A nanobody against an AsnC family transcriptional regulator

The binder covers a helix, a short loop and the adjoining strand of an AsnC family transcriptional regulator from Cupriavidus. It is a nanobody of 120 residues, with binding loops called CDR1, CDR2 and CDR3. All structures and outcomes here come from computation, and none from an assay.

Target sequence: MPLPTLQLALRLDRADVFGSLEWVLASARRTGLALRQLQVDSERGHMVNLCCEAPAADLLHLFVRRVGYGVEVEVVDAEFSDDVDMLLVGCVEVEAEAAHA

Starting binder: QLQLVESGGGLVQAGGSMRLSCAASGTVRLDVVGWHRQAPGKQRELVARIQFNRLYYDDSVKGRFTISRDNTKNTVYLQMNSLKVEDTAVYYCAAYDVARGLSLDDPDYWGQGTQVTVSS

Folding the sequences together gives this model.
Amino acid sequence: MPLPTLQLALRLDRADVFGSLEWVLASARRTGLALRQLQVDSERGHMVNLCCEAPAADLLHLFVRRVGYGVEVEVVDAEFSDDVDMLLVGCVEVEAEAAHA
Amino acid sequence: QLQLVESGGGLVQAGGSMRLSCAASGTVRLDVVGWHRQAPGKQRELVARIQFNRLYYDDSVKGRFTISRDNTKNTVYLQMNSLKVEDTAVYYCAAYDVARGLSLDDPDYWGQGTQVTVSS
């Protein structure tokens, strides 16, 4: 049974990219999430794509709310595997590769 | 049955002010919530949104409209000042269920709308 996952797109504050990213990762750790994938694209306005796992979907929901109220980040998009069709069972690129391997 | 109920609309003279309210049922969270409007013959368009702690306004209303939220009353407001005839529309409250994901183009809940008419 795959664990609940979150695919999260964030825009970080250009003035403090490291501090903003550190805060996001620390928040994920405090919430008890497992990090599955992290992509940072500084050429597109410091967009971050984050895929996390949790033992319960409520932890992912809590995490999105915590990050959403964060001063130095903006939530652009959020998608949960437990609330979508079966096409998003896990982190898109990582889970699909692992499942076939 | 309605998750969001708008009130406060009506007739107002150009240059006047009006405050809209949107009462949400206790099951609707207001983490991401906003106002849209639809003028006759036009598509519904975003007016203002609260996205967690961030505020967004359409350029046509910046400096004139203020969106706010009162979580103790589970209510969102739109204060409209310096109203223009072009602001005439049906105003809709919209909210998002962040626990189902967040896609800003597709609010999860809509109210029935309240008419605002600005006469010159």

Numbering runs sequentially along each chain, without an antibody scheme. Every mutant is built on and compared with the current lead, initially the starting binder.

Q: Binder Asp31 forms a salt bridge with target Arg65 and a hydrogen bond with target Tyr69. Binder Asn53 bonds to that tyrosine's backbone, and binder Leu102 pairs backbones with target Ala78. Would p.Asp31Tyr, p.Asn53Ser and p.Leu102Pro together strengthen predicted binding?

A: No, it is predicted to weaken greatly, with no reliable pose. Tyrosine cannot form the salt bridge and proline lacks a backbone NH, but the three effects cannot be separated here.

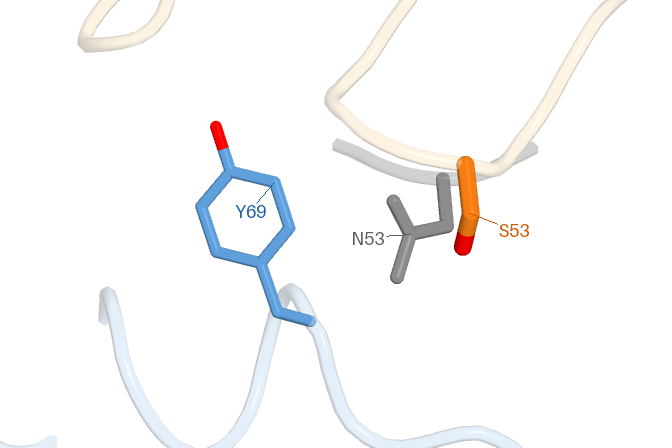
Binder p.Asn53Ser is overlaid on the earlier pose near target Tyr69, with the old side chain gray, the new one orange and the target blue. Only one of the repeated predictions is pictured each time, with dashes for its possible hydrogen bonds; only those that persist from model to model count as bonds in the text.

Q: Binder Leu102, in CDR3, shares a backbone hydrogen bond with target Ala78. Gain, loss or no change from p.Leu102Tyr?

A: A predicted loss. Tyrosine keeps that bond, rests against target Val75 and Ala78, and bonds to the Val75 backbone, while binder Leu104 gains a backbone bond to target Val76. However, binder Phe52 and Ala99 lose their packing on target Val75 and His61, respectively. The larger ring may make room for itself at their expense.

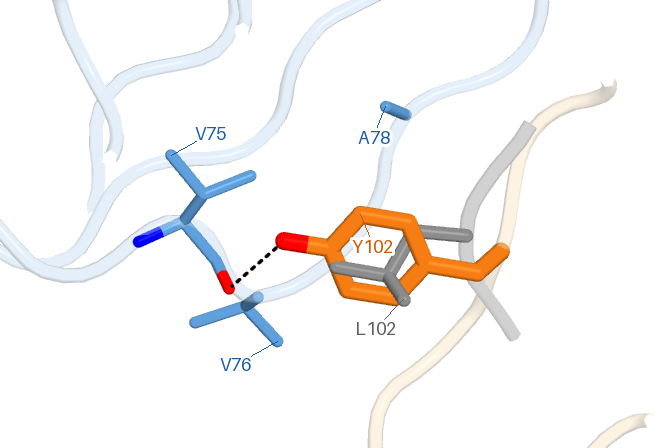
Binder p.Leu102Tyr is shown with target Val75, Val76 and Ala78.

Q: Binder Ser103, in CDR3, only grazes target Asp77. What does p.Ser103Tyr do to predicted affinity?

A: It leaves the prediction about the same. Tyrosine merely brushes target Asp77, Ala78 and Glu79, so an uncharged ring seems to offer this acidic stretch little.

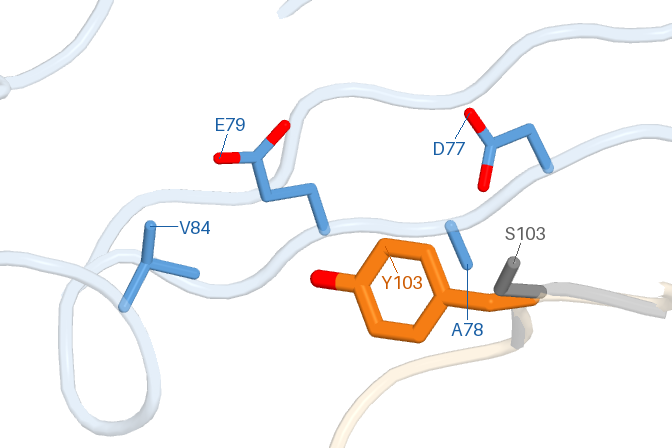
Binder p.Ser103Tyr is shown with target Asp77, Ala78 and Glu79.

Q: Binder Asp31, in CDR1, pairs with the charge of target Arg65 and both bonds to and lies against target Tyr69. How does p.Asp31Trp affect modelled affinity?

A: Modelled affinity falls sharply, and the binder can no longer be placed with confidence. A small acid probably suits this spot, where a bulky neutral ring cannot complement the arginine.

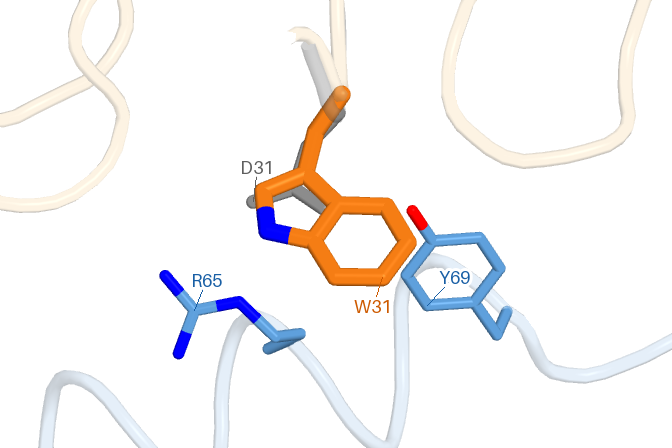
Binder p.Asp31Trp is overlaid on the earlier pose near target Arg65 and Tyr69.

Q: Binder Ser103 still makes only glancing contact with target Asp77. Does p.Ser103Arg reduce predicted affinity?

A: No, predicted affinity increases, and this mutant becomes the current lead. Arginine forms a salt bridge with target Glu79. Since tyrosine made little difference here, positive charge probably matters more than size.

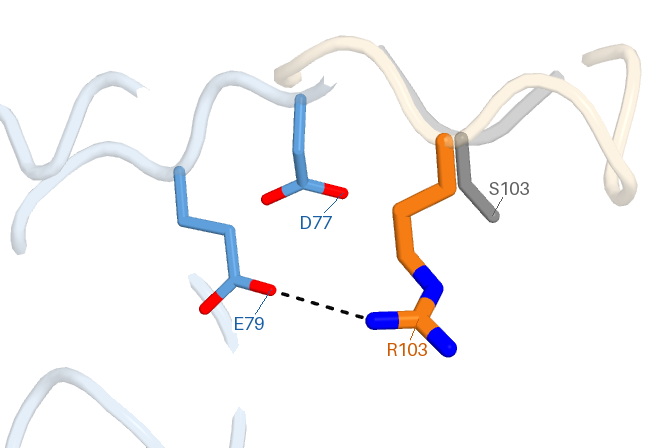
Binder p.Ser103Arg is shown with target Asp77 and Glu79.

Q: Binder Arg100, in CDR3, forms a salt bridge with target Asp83 in the starting design, but only skims target Phe80 and Asp83 in the current lead. Is p.Arg100Gly a gain or a loss?

A: A large computed loss, with no dependable pose. Such light contacts do not explain it. Glycine may loosen the loop, or the lost charge may matter near the acidic strand.

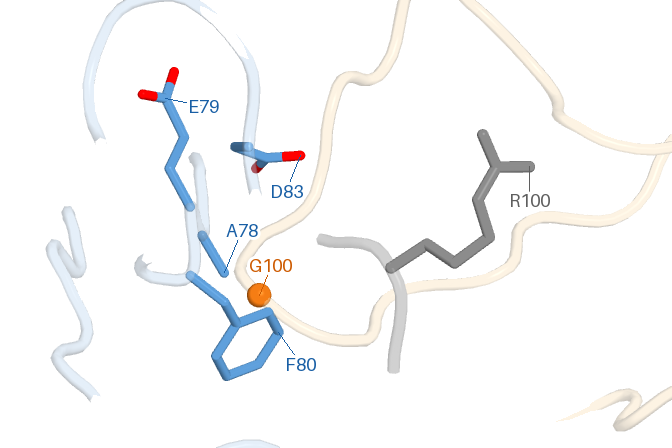
Binder p.Arg100Gly is overlaid on the earlier pose near target Glu79, Phe80 and Asp83.

Q: Binder Tyr56, in CDR2, lies against target Glu74 and hydrogen bonds to it. If the binder carried p.Tyr56Ala, would predicted binding get stronger?

A: No, it is expected to stay about the same, and the lead keeps its tyrosine. Alanine makes no lasting target contact, which suggests that the tyrosine's interactions add little.

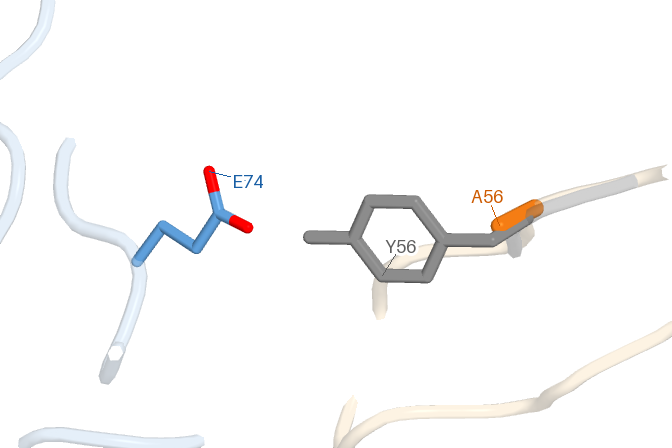
Binder p.Tyr56Ala is shown with target Glu74.

Q: In the current lead, binder Leu102 rests on target Val75 and pairs backbones with target Ala78. Gain, loss or no change from p.Leu102Asp?

A: A large predicted loss, leaving the pose uncertain. Placing a charge against a nonpolar valine, on a strand that is already acidic, is probably costly.

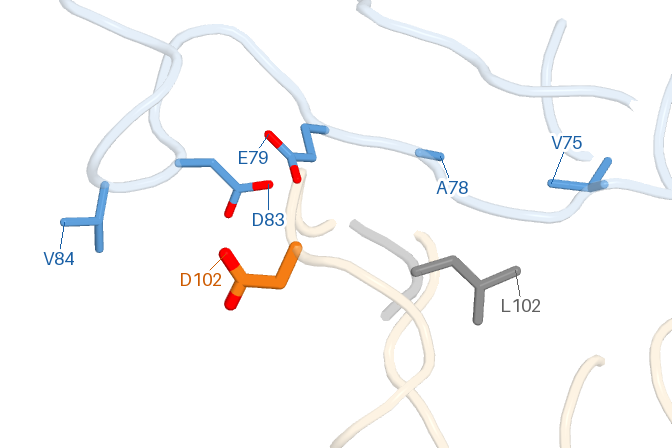
Binder p.Leu102Asp is overlaid on the earlier pose near target Val75, Ala78, Glu79 and Asp83.

Q: Binder Arg54, in CDR2, bonds to the backbone of target Val71 and Val73 and leans on target Glu74. What does p.Arg54Lys do to computed affinity?

A: It raises computed affinity, so Lys54 joins Arg103 in the current lead. Lysine bonds to the backbone of target Gly70 and Val73. The charge is unchanged, so its compact tip may simply fit better among the carbonyls where the target loop meets the strand.

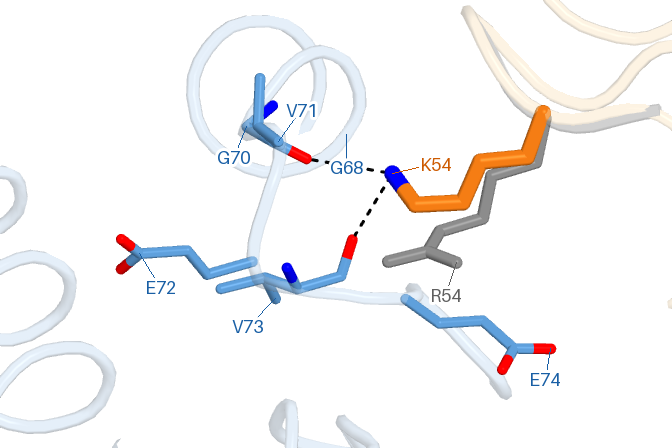
Binder p.Arg54Lys is shown with target Gly70, Val71, Val73 and Glu74.

Q: Binder Val98, in CDR3, sits against Val64 of the target helix. How does p.Val98Arg affect predicted affinity?

A: Predicted affinity drops steeply, and no trustworthy pose emerges. A long, charged side chain probably suits this nonpolar contact poorly, and nearby target Arg65 may repel it.

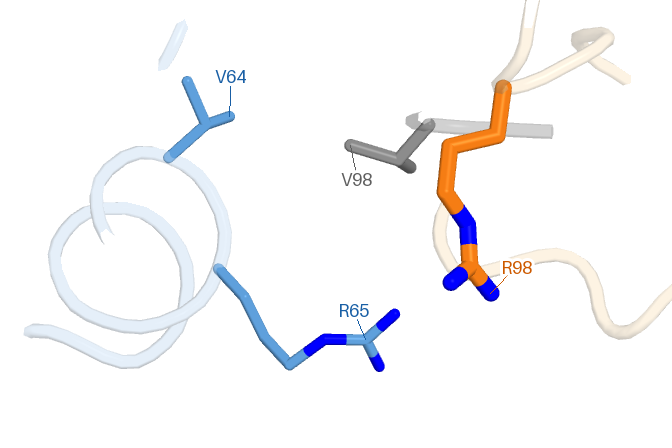
Binder p.Val98Arg is shown with target Val64 and Arg65.

Q: Binder Asn53 touches target Tyr69 and bonds to its backbone, binder Lys54 bonds to target Gly70 and Val73, and binder Tyr56 bonds to target Glu74. Do p.Asn53Arg, p.Lys54Arg and p.Tyr56Ser together reduce modelled affinity?

A: Yes, modelled affinity decreases. Arg53 still touches target Tyr69 but loses the backbone bond. Arg54 forms a salt bridge with target Asp13 and contacts target Val73 and Glu74. Ser56 has no stable partner, and binder Val98 loses its packing on target Val64. Undoing the favorable lysine probably contributes despite the new salt bridge, though each substitution's share is unknown.

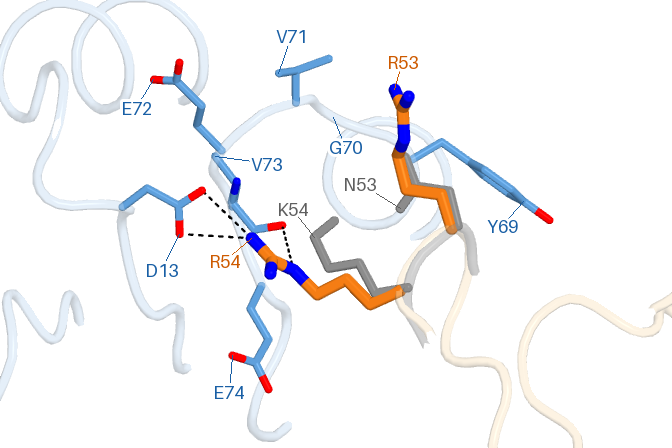
Binder p.Lys54Arg and p.Asn53Arg are shown with target Asp13, Tyr69, Gly70, Val73 and Glu74.

Q: Binder Phe52 nestles against target Gly68, Tyr69 and Val75, while binder Asn53 and Lys54 bond to the target backbone at Tyr69, Gly70 and Val73. Is combining p.Phe52Tyr, p.Asn53Leu and p.Lys54Tyr a gain or a loss?

A: A large predicted loss, without a settled pose. Leucine's side chain cannot hydrogen bond, and the tyrosines may crowd the target loop, but no single substitution can be blamed.

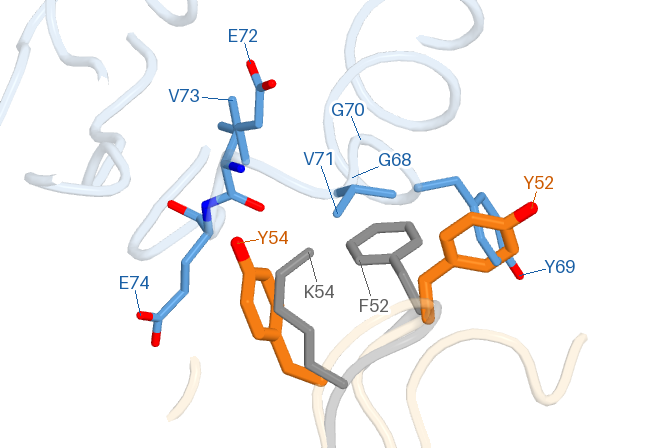
Binder p.Lys54Tyr and p.Phe52Tyr are overlaid on the earlier pose near target Gly68 through Glu74.

Q: Binder Val98 rests on target Val64. If the binder carried p.Val98Phe, would predicted binding get stronger?

A: No, it is predicted to weaken. Phenylalanine lies against target Arg65 instead. Binder Ala99 loses its backbone bond and packing with target His61, and binder Leu102 loses its packing on target Val75. The ring is nonpolar but seems too large.

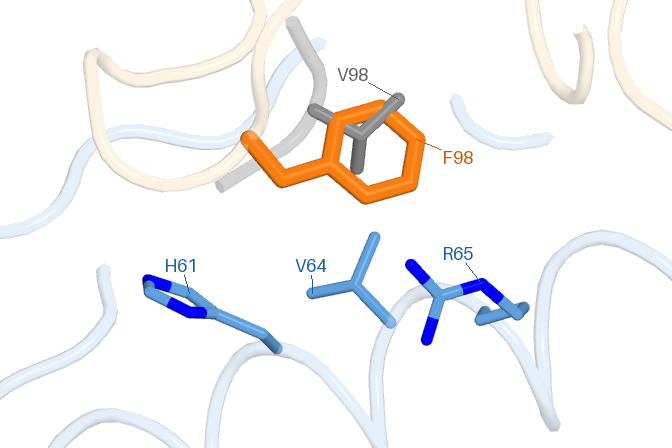
Binder p.Val98Phe is shown with target His61, Val64 and Arg65.

Q: Binder Leu102 touches target Val75 and shares a backbone bond with target Ala78. Gain, loss or no change from p.Leu102Pro alone?

A: A large computed loss. Both interactions disappear, and proline only brushes target Ala78. Its rigid ring and missing NH probably prevent pairing with the strand, which could also account for the first mutant's result.

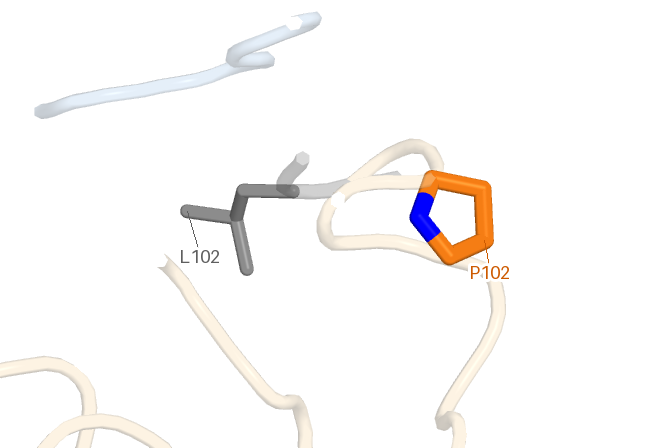
Binder p.Leu102Pro is shown with the old binder laid onto the new pose and no target residue near enough to draw.

Q: Binder Arg29, in CDR1, lies near the like charge of target Arg65. In CDR3, Val98 touches target Val64, and Asp106 has no regular target contact. What do p.Arg29Gly, p.Val98Ile and p.Asp106Ala together do to predicted affinity?

A: They raise predicted affinity, and all three enter the current lead. Ile98 keeps the contact with target Val64, while Gly29 and Ala106 make no lasting contacts, and binder Ala99 loses its backbone bond to target His61. Less repulsion from target Arg65, a snugger nonpolar fit or less negative charge on CDR3 could each help, but none is tested alone.

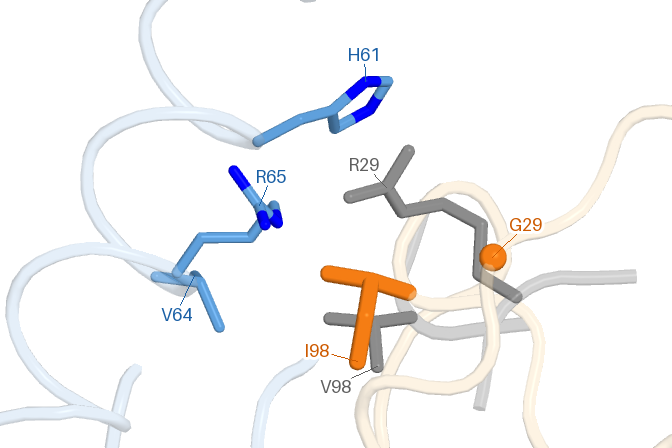
Binder p.Val98Ile and p.Arg29Gly are shown with target His61, Val64 and Arg65.

Q: Binder Asn53 touches target Tyr69 and bonds to its backbone, binder Ala99 rests on target His61, and binder Arg100 grazes target Phe80. How do p.Asn53Ser, p.Ala99His and p.Arg100Ile together affect computed affinity?

A: They lower computed affinity greatly, and the binder's placement becomes uncertain. Serine may be too short for the backbone bond, histidine may crowd the helix, and isoleucine removes a positive charge. Their separate effects are unknown.

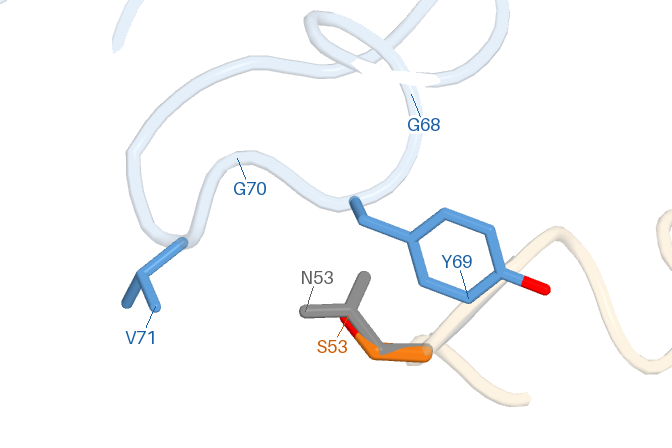
Binder p.Asn53Ser is overlaid on the earlier pose near target Gly68 through Val71.

The best design carries p.Arg29Gly, p.Arg54Lys, p.Val98Ile, p.Ser103Arg and p.Asp106Ala. It is predicted to bind far better than the start, with a confidently modelled interface.

Final binder: QLQLVESGGGLVQAGGSMRLSCAASGTVGLDVVGWHRQAPGKQRELVARIQFNKLYYDDSVKGRFTISRDNTKNTVYLQMNSLKVEDTAVYYCAAYDIARGLRLDAPDYWGQGTQVTVSS

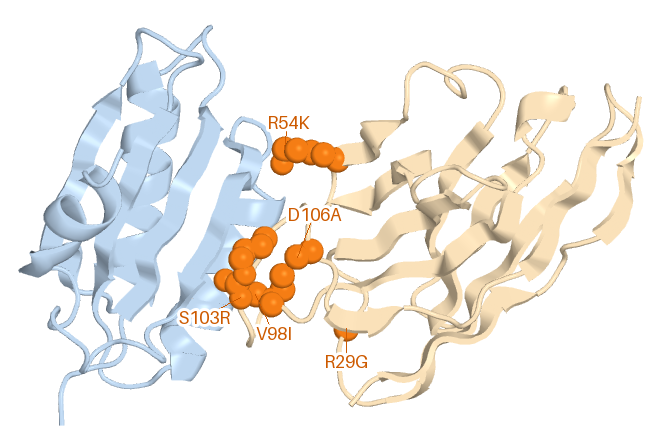
The final complex has the target in pale blue, the binder in pale orange and the side chains that differ from the start as orange spheres.

On the target helix, the predictions favor a small acid at binder position 31 for target Arg65 and Tyr69, and valine or isoleucine at 98 for target Val64. Around the target loop, they favor lysine over arginine at binder position 54, which in the final model bonds to the backbone of target Gly68, Gly70 and Val73. Binder Phe52 and Asn53 hold target Tyr69, though neither is varied alone.

Along the strand, the predictions favor binder Leu102, which combines packing on target Val75 with a backbone bond to target Ala78. They also favor arginine at binder positions 100 and 103, although neither is a main contact in the final model, while binder Tyr56 appears dispensable. They disfavor a bulky aromatic at binder position 31, arginine or phenylalanine at 98, glycine at 100, and tyrosine, aspartate or proline at 102.